Side-chain swaps in a minibinder against a green algal hydrolase

The target is oxidized purine nucleoside triphosphate hydrolase from Chlorophyta.

Target sequence: MALPDCLQPKLFTLVLVTDGRRVLLGKKKRGFGEGYFNGFGGKVEAGETIRDAASRELLEEAGIAADSLTHRGTLTFLFDDRPQPWEVHVFHSDSYTGMPTESEEMAPQWFDYDSIPYQQMWADDVFWYPLLLKGSACFRGTFHFVNTHTLVKRDLSEVPCLDGVDYKLC

Starting binder sequence: GDDDDDLDDLSDEELEAKVKAFIKKYEPEFLKLIRAYLKDGSPETSEKLAKFYFKVFIGLEEEVPSYLVEKYMRKEVLDIWKKGQ

Folding the sequences together gives this model.
């Protein structure tokens, strides 16, 4: 017997695309988080795998198709005004087809690693982006937010990579 | 280390026991909320159960690393869930 859905986290994806020295981010054009930069992703929909959701969101938001997606981390976000945590599966790709294209939601822009605009990003990003960008490490993190944008607690560690051992990714 | 050295010294068995004891303090409220949810499954009862679950989760994170709270608390609440059926 499994616990009910209300005690399960909400599943999301996040894709970071790089070209060896730069990362592709999107500036949110409207709505919640407008003006902030982020990777590309969204909620996992019924009937799709987490990996399929990551591919779909990247195409919808940035107009590109990753040639491969490597799972690099699992981040759990707890908010003081929400009952369920958000579980975000972070993927990396360094090979894609198409040209980054502005969508209704996102305006893609390349940033050199040393120029990543952390002050215009969610407060957790500064802690785990270096783990993703510096090599092949995988990570697991938990981040507590209050009043939407204020990070008040974090727990982040490097872990063995999940590809091939986490059935949720299929 | 720092102020967390005492927690870092605890074995997995000691941390599991700490979670179990902590959850046991809340078992009556968990049972009440689980039974209310099982009776009607409404958005109201599911929200109350979820808010309480994650409030207790956050409280445990003051004493136990997050990944172990996730592991051990789910086990303990599932046992309570079975009692409430």
């Amino acid at each position: 017997m499994a616990l009910p859905d209300c005690l399960q986290p909400k599943l999301f994806t996040l894709v970071l695309v790089t070209d060896g020295r730069r990362v592709l981010l999107g500036k949110k054009k409207r709505g919640f988080g407008e003006g902030y930069f982020n990777g590309f992703g969204g909620k996992v929909e019924a009937g799709e795998t987490i990996r399929d959701a990551a591919s779909r969101e990247l195409l919808e938001e940035a107009g590109i198709a990753a040639d491969s997606l490597t799972h690099r981390g699992t981040l759990t976000f707890l908010f003081d005004d929400r009952p369920q945590p958000w579980e975000v599966h972070v993927f990396h790709s360094d090979s894609y087809t198409g040209m980054p294209t502005e969508s209704e939601e996102m305006a893609p822009q390349w940033f050199d690693y040393d120029s990543i605009p952390y002050q215009q990003m969610w407060a957790d990003d500064v802690f785990w982006y270096p783990l993703l960008l510096k090599g092949s490490a995988c990570f697991r993190g938990t981040f507590h937010f209050v009043n939407t944008h204020t990070l008040v607690k974090r727990d982040l560690s490097e872990v063995p990579c999940l590809d091939g051992v986490d059935y949720k990714l299929c | 280390g720092d102020d967390d050295d005492d927690l870092d010294d605890l074995s997995d068995e000691e941390l599991e026991a700490k979670v179990k004891a902590f959850i046991k303090k809340y078992e009556p409220e968990f049972l009440k909320l689980i039974r209310a949810y099982l009776k009607d499954g409404s958005p109201e009862t599911s929200e109350k159960l979820a808010k309480f679950y994650f409030k207790v989760f956050i409280g445990l994170e003051e004493e136990v690393p997050s990944y172990l709270v996730e592991k051990y608390m789910r086990k303990e609440v599932l046992d309570i869930w079975k009692k409430g059926q």

Every structure and outcome here is a computed prediction, and none has been measured in the lab.

1. How is predicted binding affected by the binder swaps A50V and S66N? Negatively, and by a wide margin. In the starting design, A50 on helix 3 rests against the target's C6, while S66 on helix 4 only grazes target T142 and D155. The mutant cannot be placed on the target with any confidence, so there are no new contacts to inspect. Both swaps enlarge a small side chain, and crowding is a plausible cause, though we cannot tell at which position. The starting design stays.

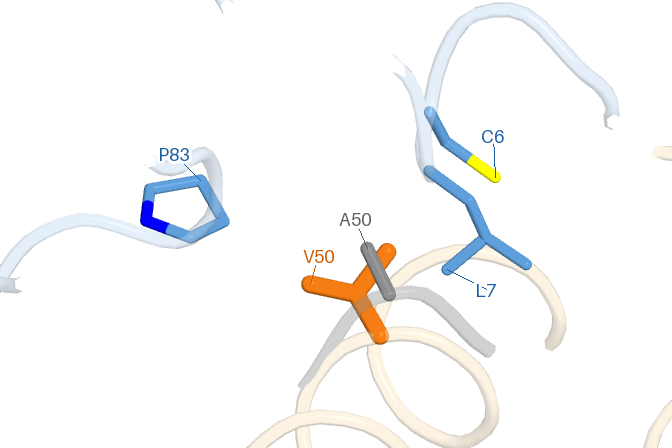
A50V near target C6, L7 and P83, with the old side chain in gray, the new one in orange and the target's residues in blue. Each close-up shows one of several predicted models, with close polar atoms joined by dashes; some don't hold up in repeat predictions, and the text doesn't count them.

2. What impact do G1S and F54T have on the binder's expected binding strength? It increases. Binder position 1 has no lasting contact with the target either way. On helix 3, F54 lies against target L7, Q84 and P85, whereas T54 keeps the contact with P85 and hydrogen-bonds to the backbone of P83. Binder L49 now reaches target C6, Y53 reaches P85 and F57 reaches T76, although binder S46 leaves C6 and R74 loses its hydrogen bond to Q8. A small polar side chain may let the helix settle against this target loop better than a bulky ring does, but the swap is not tested alone. Both swaps carry forward.

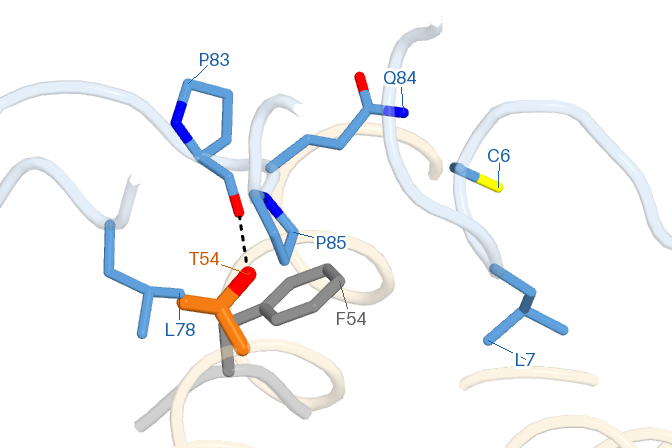
F54T among target C6, L7, L78, P83, Q84 and P85.

3. True or false: the mutant with F30Y and L78P is predicted to bind less tightly than the best design so far? True, much less tightly. Binder F30 on helix 2 lightly brushes target L7, and binder L78 on helix 4 leans on target L3. After the swaps, no reliable complex emerges. Proline lacks the backbone NH that a helix needs for hydrogen bonding, so it may distort helix 4, while tyrosine brings a polar hydroxyl toward a greasy neighbor. Either could be responsible, and neither is kept.

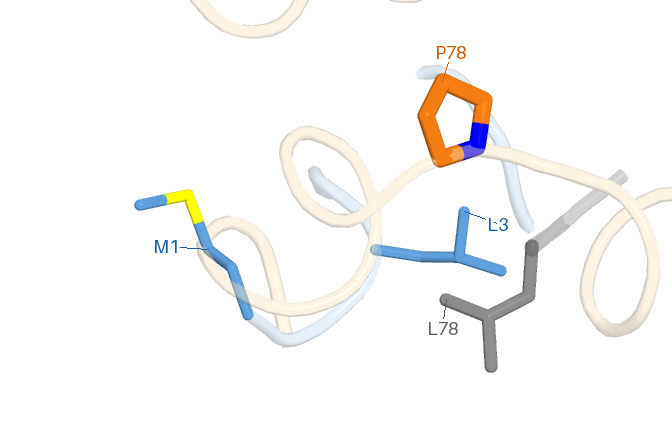
L78P near target M1 and L3, with the mutant superimposed on the earlier design's pose.

4. How does modelled binding respond to E47I and Q85M? It suffers badly. Binder E47 on helix 3 sits at the fringe of target P83, and Q85, at the binder's tail, just reaches target M1. The mutant docks differently, with I47 against target Y118 and Q119 and M85 against target F127. Replacing polar side chains with hydrophobic ones may have created sticky spots that favor another, poorer arrangement. The pair is dropped.

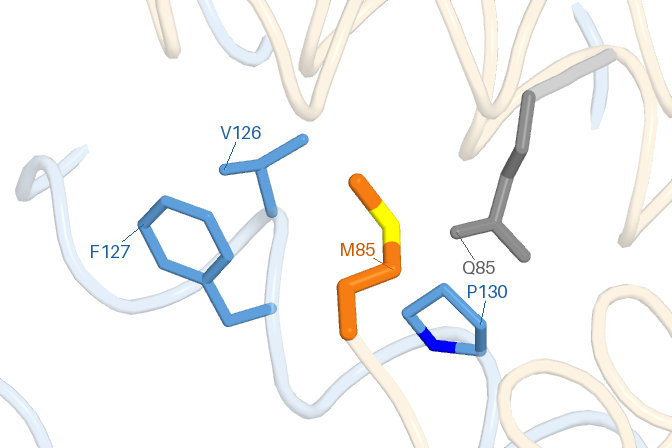
Q85M near target V126, F127 and P130, with the earlier binder superimposed on the mutant's pose.

5. What do L49F and K51R do to computed binding strength? They reduce it sharply. Both positions are on binder helix 3, where L49 nestles against target C6 and L7 and K51 lies along target P83. The mutant's position on the target is too uncertain to read contacts from. Arginine preserves lysine's charge and long reach, so the broad, rigid ring at 49 is the likelier misfit, though that is only an inference. The best design so far is unchanged.

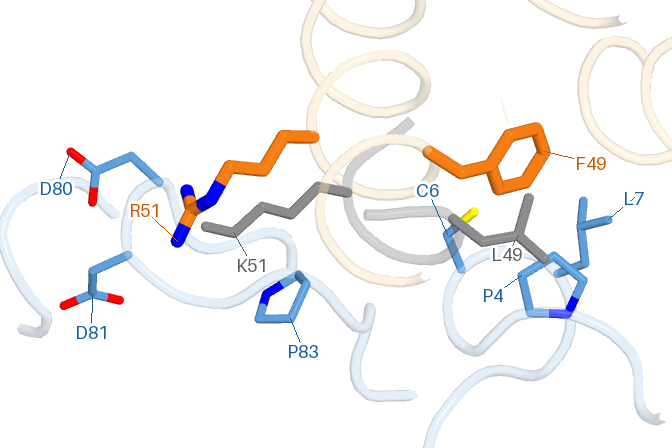
L49F and K51R beside target P4, C6, L7, D80, D81 and P83.

6. True or false: Y37A with E61Q gives weaker predicted binding than the best design so far? True, far weaker. Binder Y37 on helix 2 covers target P4 and C6, and alanine is too short to hold on to either. Binder E61 on helix 3 hydrogen-bonds to target T142 and H144, whereas Q61 only skims target L78, T142 and K153. Binder F57 also slips off target T76. Contacts fall away on both the target's N-terminal loop and its strands, so we cannot assign the loss to one swap. Both are discarded.

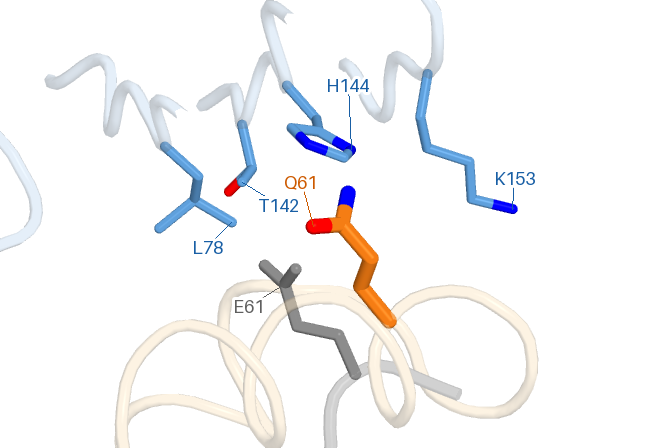
E61Q near target L78, T142, H144 and K153.

7. How is expected binding affected by E70I and L78F, both on binder helix 4? Very negatively. E70 forms a salt bridge with target R140 and a hydrogen bond with target T76, while binder L78 touches target L3. No trustworthy placement is found for the mutant. Isoleucine can make neither of glutamate's polar interactions, and phenylalanine may be too bulky beside L3. Binder L78 has now been replaced in two mutants that fare poorly, but always alongside another swap. This pair is also set aside.

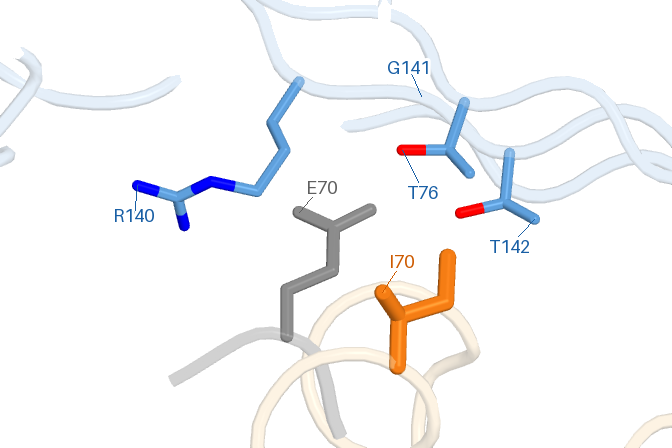
E70I near target T76, R140, G141 and T142.

8. What is the impact of D3N and F57Y on predicted binding strength? It goes up. Binder position 3 stays clear of the target. On helix 3, F57 lies over target T76 and L78, and Y57 keeps those contacts while extending to target P85. Binder R74 regains its hydrogen bond to target Q8 but gives up a salt bridge with E87, and binder E61 loses its hydrogen bond to H144. Tyrosine's extra length may help it span the gap from strand to loop, though removing a charge at position 3 could also contribute. This mutant becomes the best design so far.

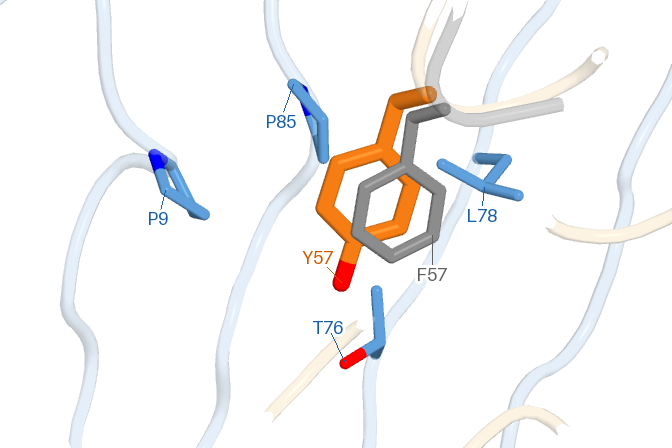
F57Y among target P9, T76, L78 and P85.

9. True or false: the mutant carrying L49I and E70K is modelled to bind less tightly than the best design so far? False, the two are roughly equal. Binder I49 meets target C6 and L7 just as leucine does, which fits the idea that this spot suits a mid-sized aliphatic side chain. Reversing the charge at binder position 70 removes the salt bridge with target R140, but lysine finds new ones with target E87 and D166. Binder K51 also gains a backbone-to-backbone hydrogen bond with target P83. With partners of both signs nearby, either charge seems workable at 70. The swaps bring no clear gain and are not adopted.

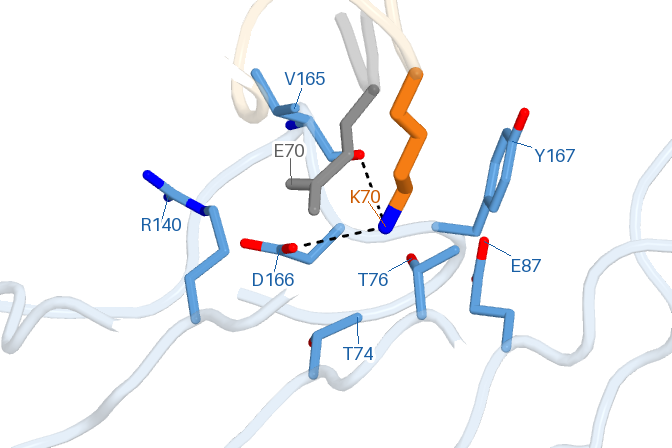
E70K near target T74, T76, E87, R140, V165, D166 and Y167.

10. How do D2N and K51R affect computed binding? Positively. Binder position 2 makes no stable contact before or after, and R51 lies along target P83 as lysine did. The one addition is that binder Q85 settles against target M1, so the contacts do little to explain the gain. Arginine is evidently acceptable here, which strengthens the suspicion against L49F in mutant 5, although the surrounding sequence has since changed. Both swaps join the best design so far.

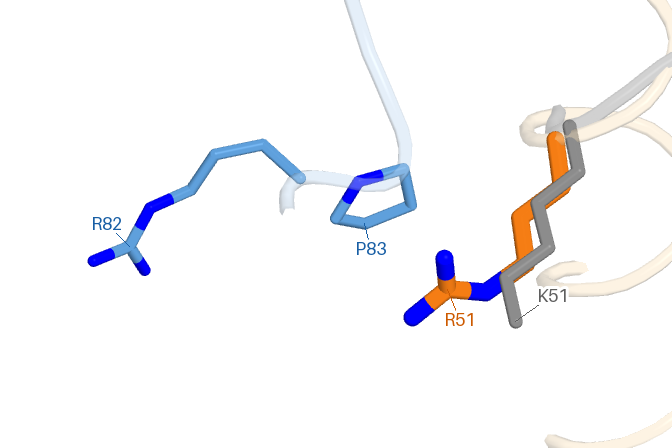
K51R beside target R82 and P83.

11. What effect do E61L and W81Y have on expected binding strength? Essentially none. Binder E61 by now only grazes target L78, T142 and K153, and leucine makes firmer contact with each. On helix 4, W81 covers target L3, P4 and L7, but the smaller tyrosine misses L7. Binder S46, E47 and I58 gain contacts with target C6, P83 and H144 respectively, while binder I34 leaves target L7 and Y53 leaves Q8 and P9. The gains and losses appear to cancel, and the swaps are not kept.

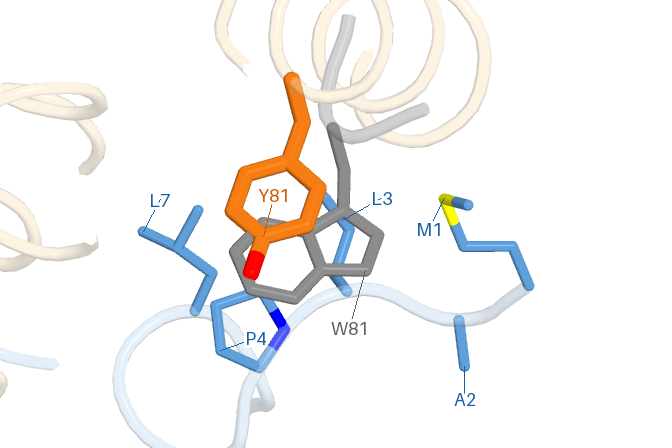
W81Y near target M1, A2, L3, P4 and L7.

12. True or false: S11T with E14Q is predicted to loosen the binder's hold? False, the hold is about the same. Position 11 is in a binder loop and position 14 is on helix 2, and neither engages the target before or after. Binder Q85 loses its contact with target M1, which suggests that this contact matters little. Mild swaps away from the interface have little to act on, and the best design so far stands.

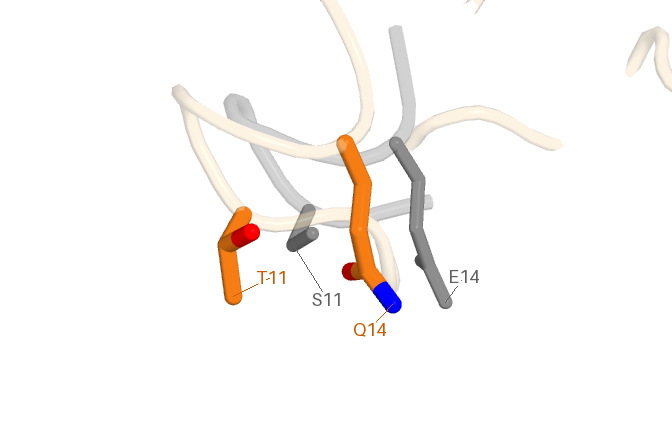
S11T and E14Q, with no target residue near enough to be drawn.

13. How is modelled binding affected by L10M and E62N? Negatively. Binder position 10, in a loop, stays off the target, and position 62 on helix 3 only brushes target K153 with either side chain. Binder I34 loses target L7 and Y53 loses Q8 and P9, but mutant 11 sheds the same contacts at no net cost. Removing a negative charge near K153 may matter, though the contacts leave the cause unsettled. Neither swap carries forward.

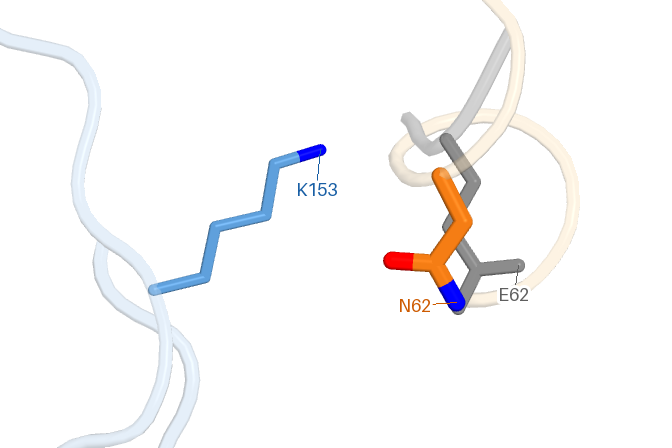
E62N near target K153.

14. What impact do I23V and E61L have on predicted binding strength? It hardly moves. Binder position 23 on helix 2 is out of the target's reach, while L61 again fits more closely than glutamate against target L78, T142 and K153. Binder E47 meets target P83, R51 forms a backbone hydrogen bond with that same proline, and I58 meets target H144. Once more, binder I34 parts from target L7 and Y53 from Q8 and P9. Leucine at 61 seems to shift the contacts without improving the whole, and the mutant is passed over.

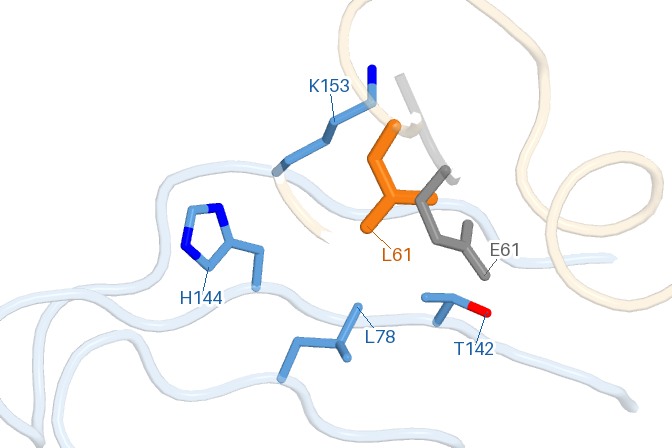
E61L among target L78, T142, H144 and K153.

15. True or false: the mutant with E47D and E61L is expected to bind less tightly than the best design so far? False, they are about level. Binder D47 rests on target P83, which glutamate only grazes, and L61 sits against target L78, T142 and K153. Binder R51 gains the backbone hydrogen bond to P83, I58 reaches H144 and S66 reaches T142, while I34 and Y53 lose the same contacts as before. That trade recurs in every mutant containing E61L, which points to the leucine as its source. These swaps are left out.

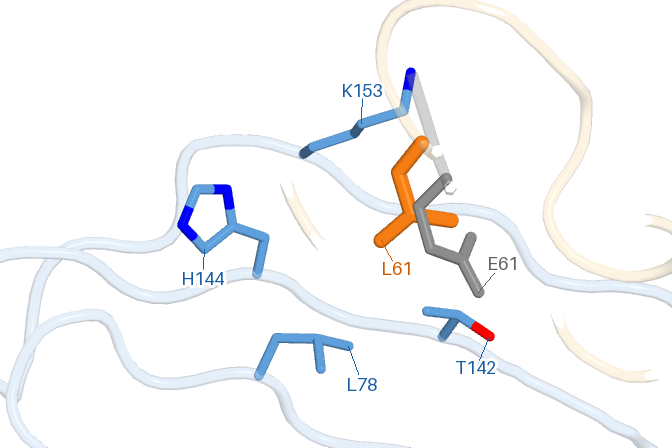
E61L near target L78, T142, H144 and K153.

The best design overall is mutant 10, which carries G1S, D2N, D3N, K51R, F54T and F57Y. Its interface is modelled with confidence, and it is predicted to bind far better than the starting design.

Final binder sequence: SNNDDDLDDLSDEELEAKVKAFIKKYEPEFLKLIRAYLKDGSPETSEKLARFYTKVYIGLEEEVPSYLVEKYMRKEVLDIWKKGQ

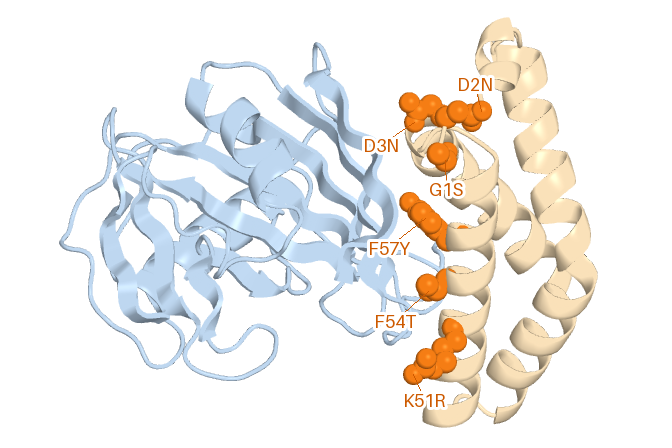
The whole final complex, with the target in pale blue, the binder in pale orange and the side chains that differ from the start as orange spheres.

The predictions favor a hydrophobic cradle for the target's N-terminal loop, especially L3, P4, C6 and L7. The binder supplies it with aromatic rings at 30, 37, 53 and 81, aliphatic side chains at 34, 49, 77 and 78, and a small alanine at 50, while its R74 hydrogen-bonds to target Q8. Along the target's P83 to P85 loop, the favored binder residues are arginine at 51, a small hydrogen-bonding threonine at 54, and a tyrosine at 57 that also covers target T76 and L78. Against the target's strands, the favored design has a serine at 66 bonding to T142 and D155 and a charged side chain at 70, while 61 accepts glutamate or leucine.

The predictions argue against extra bulk at binder positions 49, 50, 66 and 78, proline in helix 4, trimming Y37, and hydrophobic replacements at 47, 70 and 85. Each of these was tried as half of a pair, so they are cautions and not isolated effects.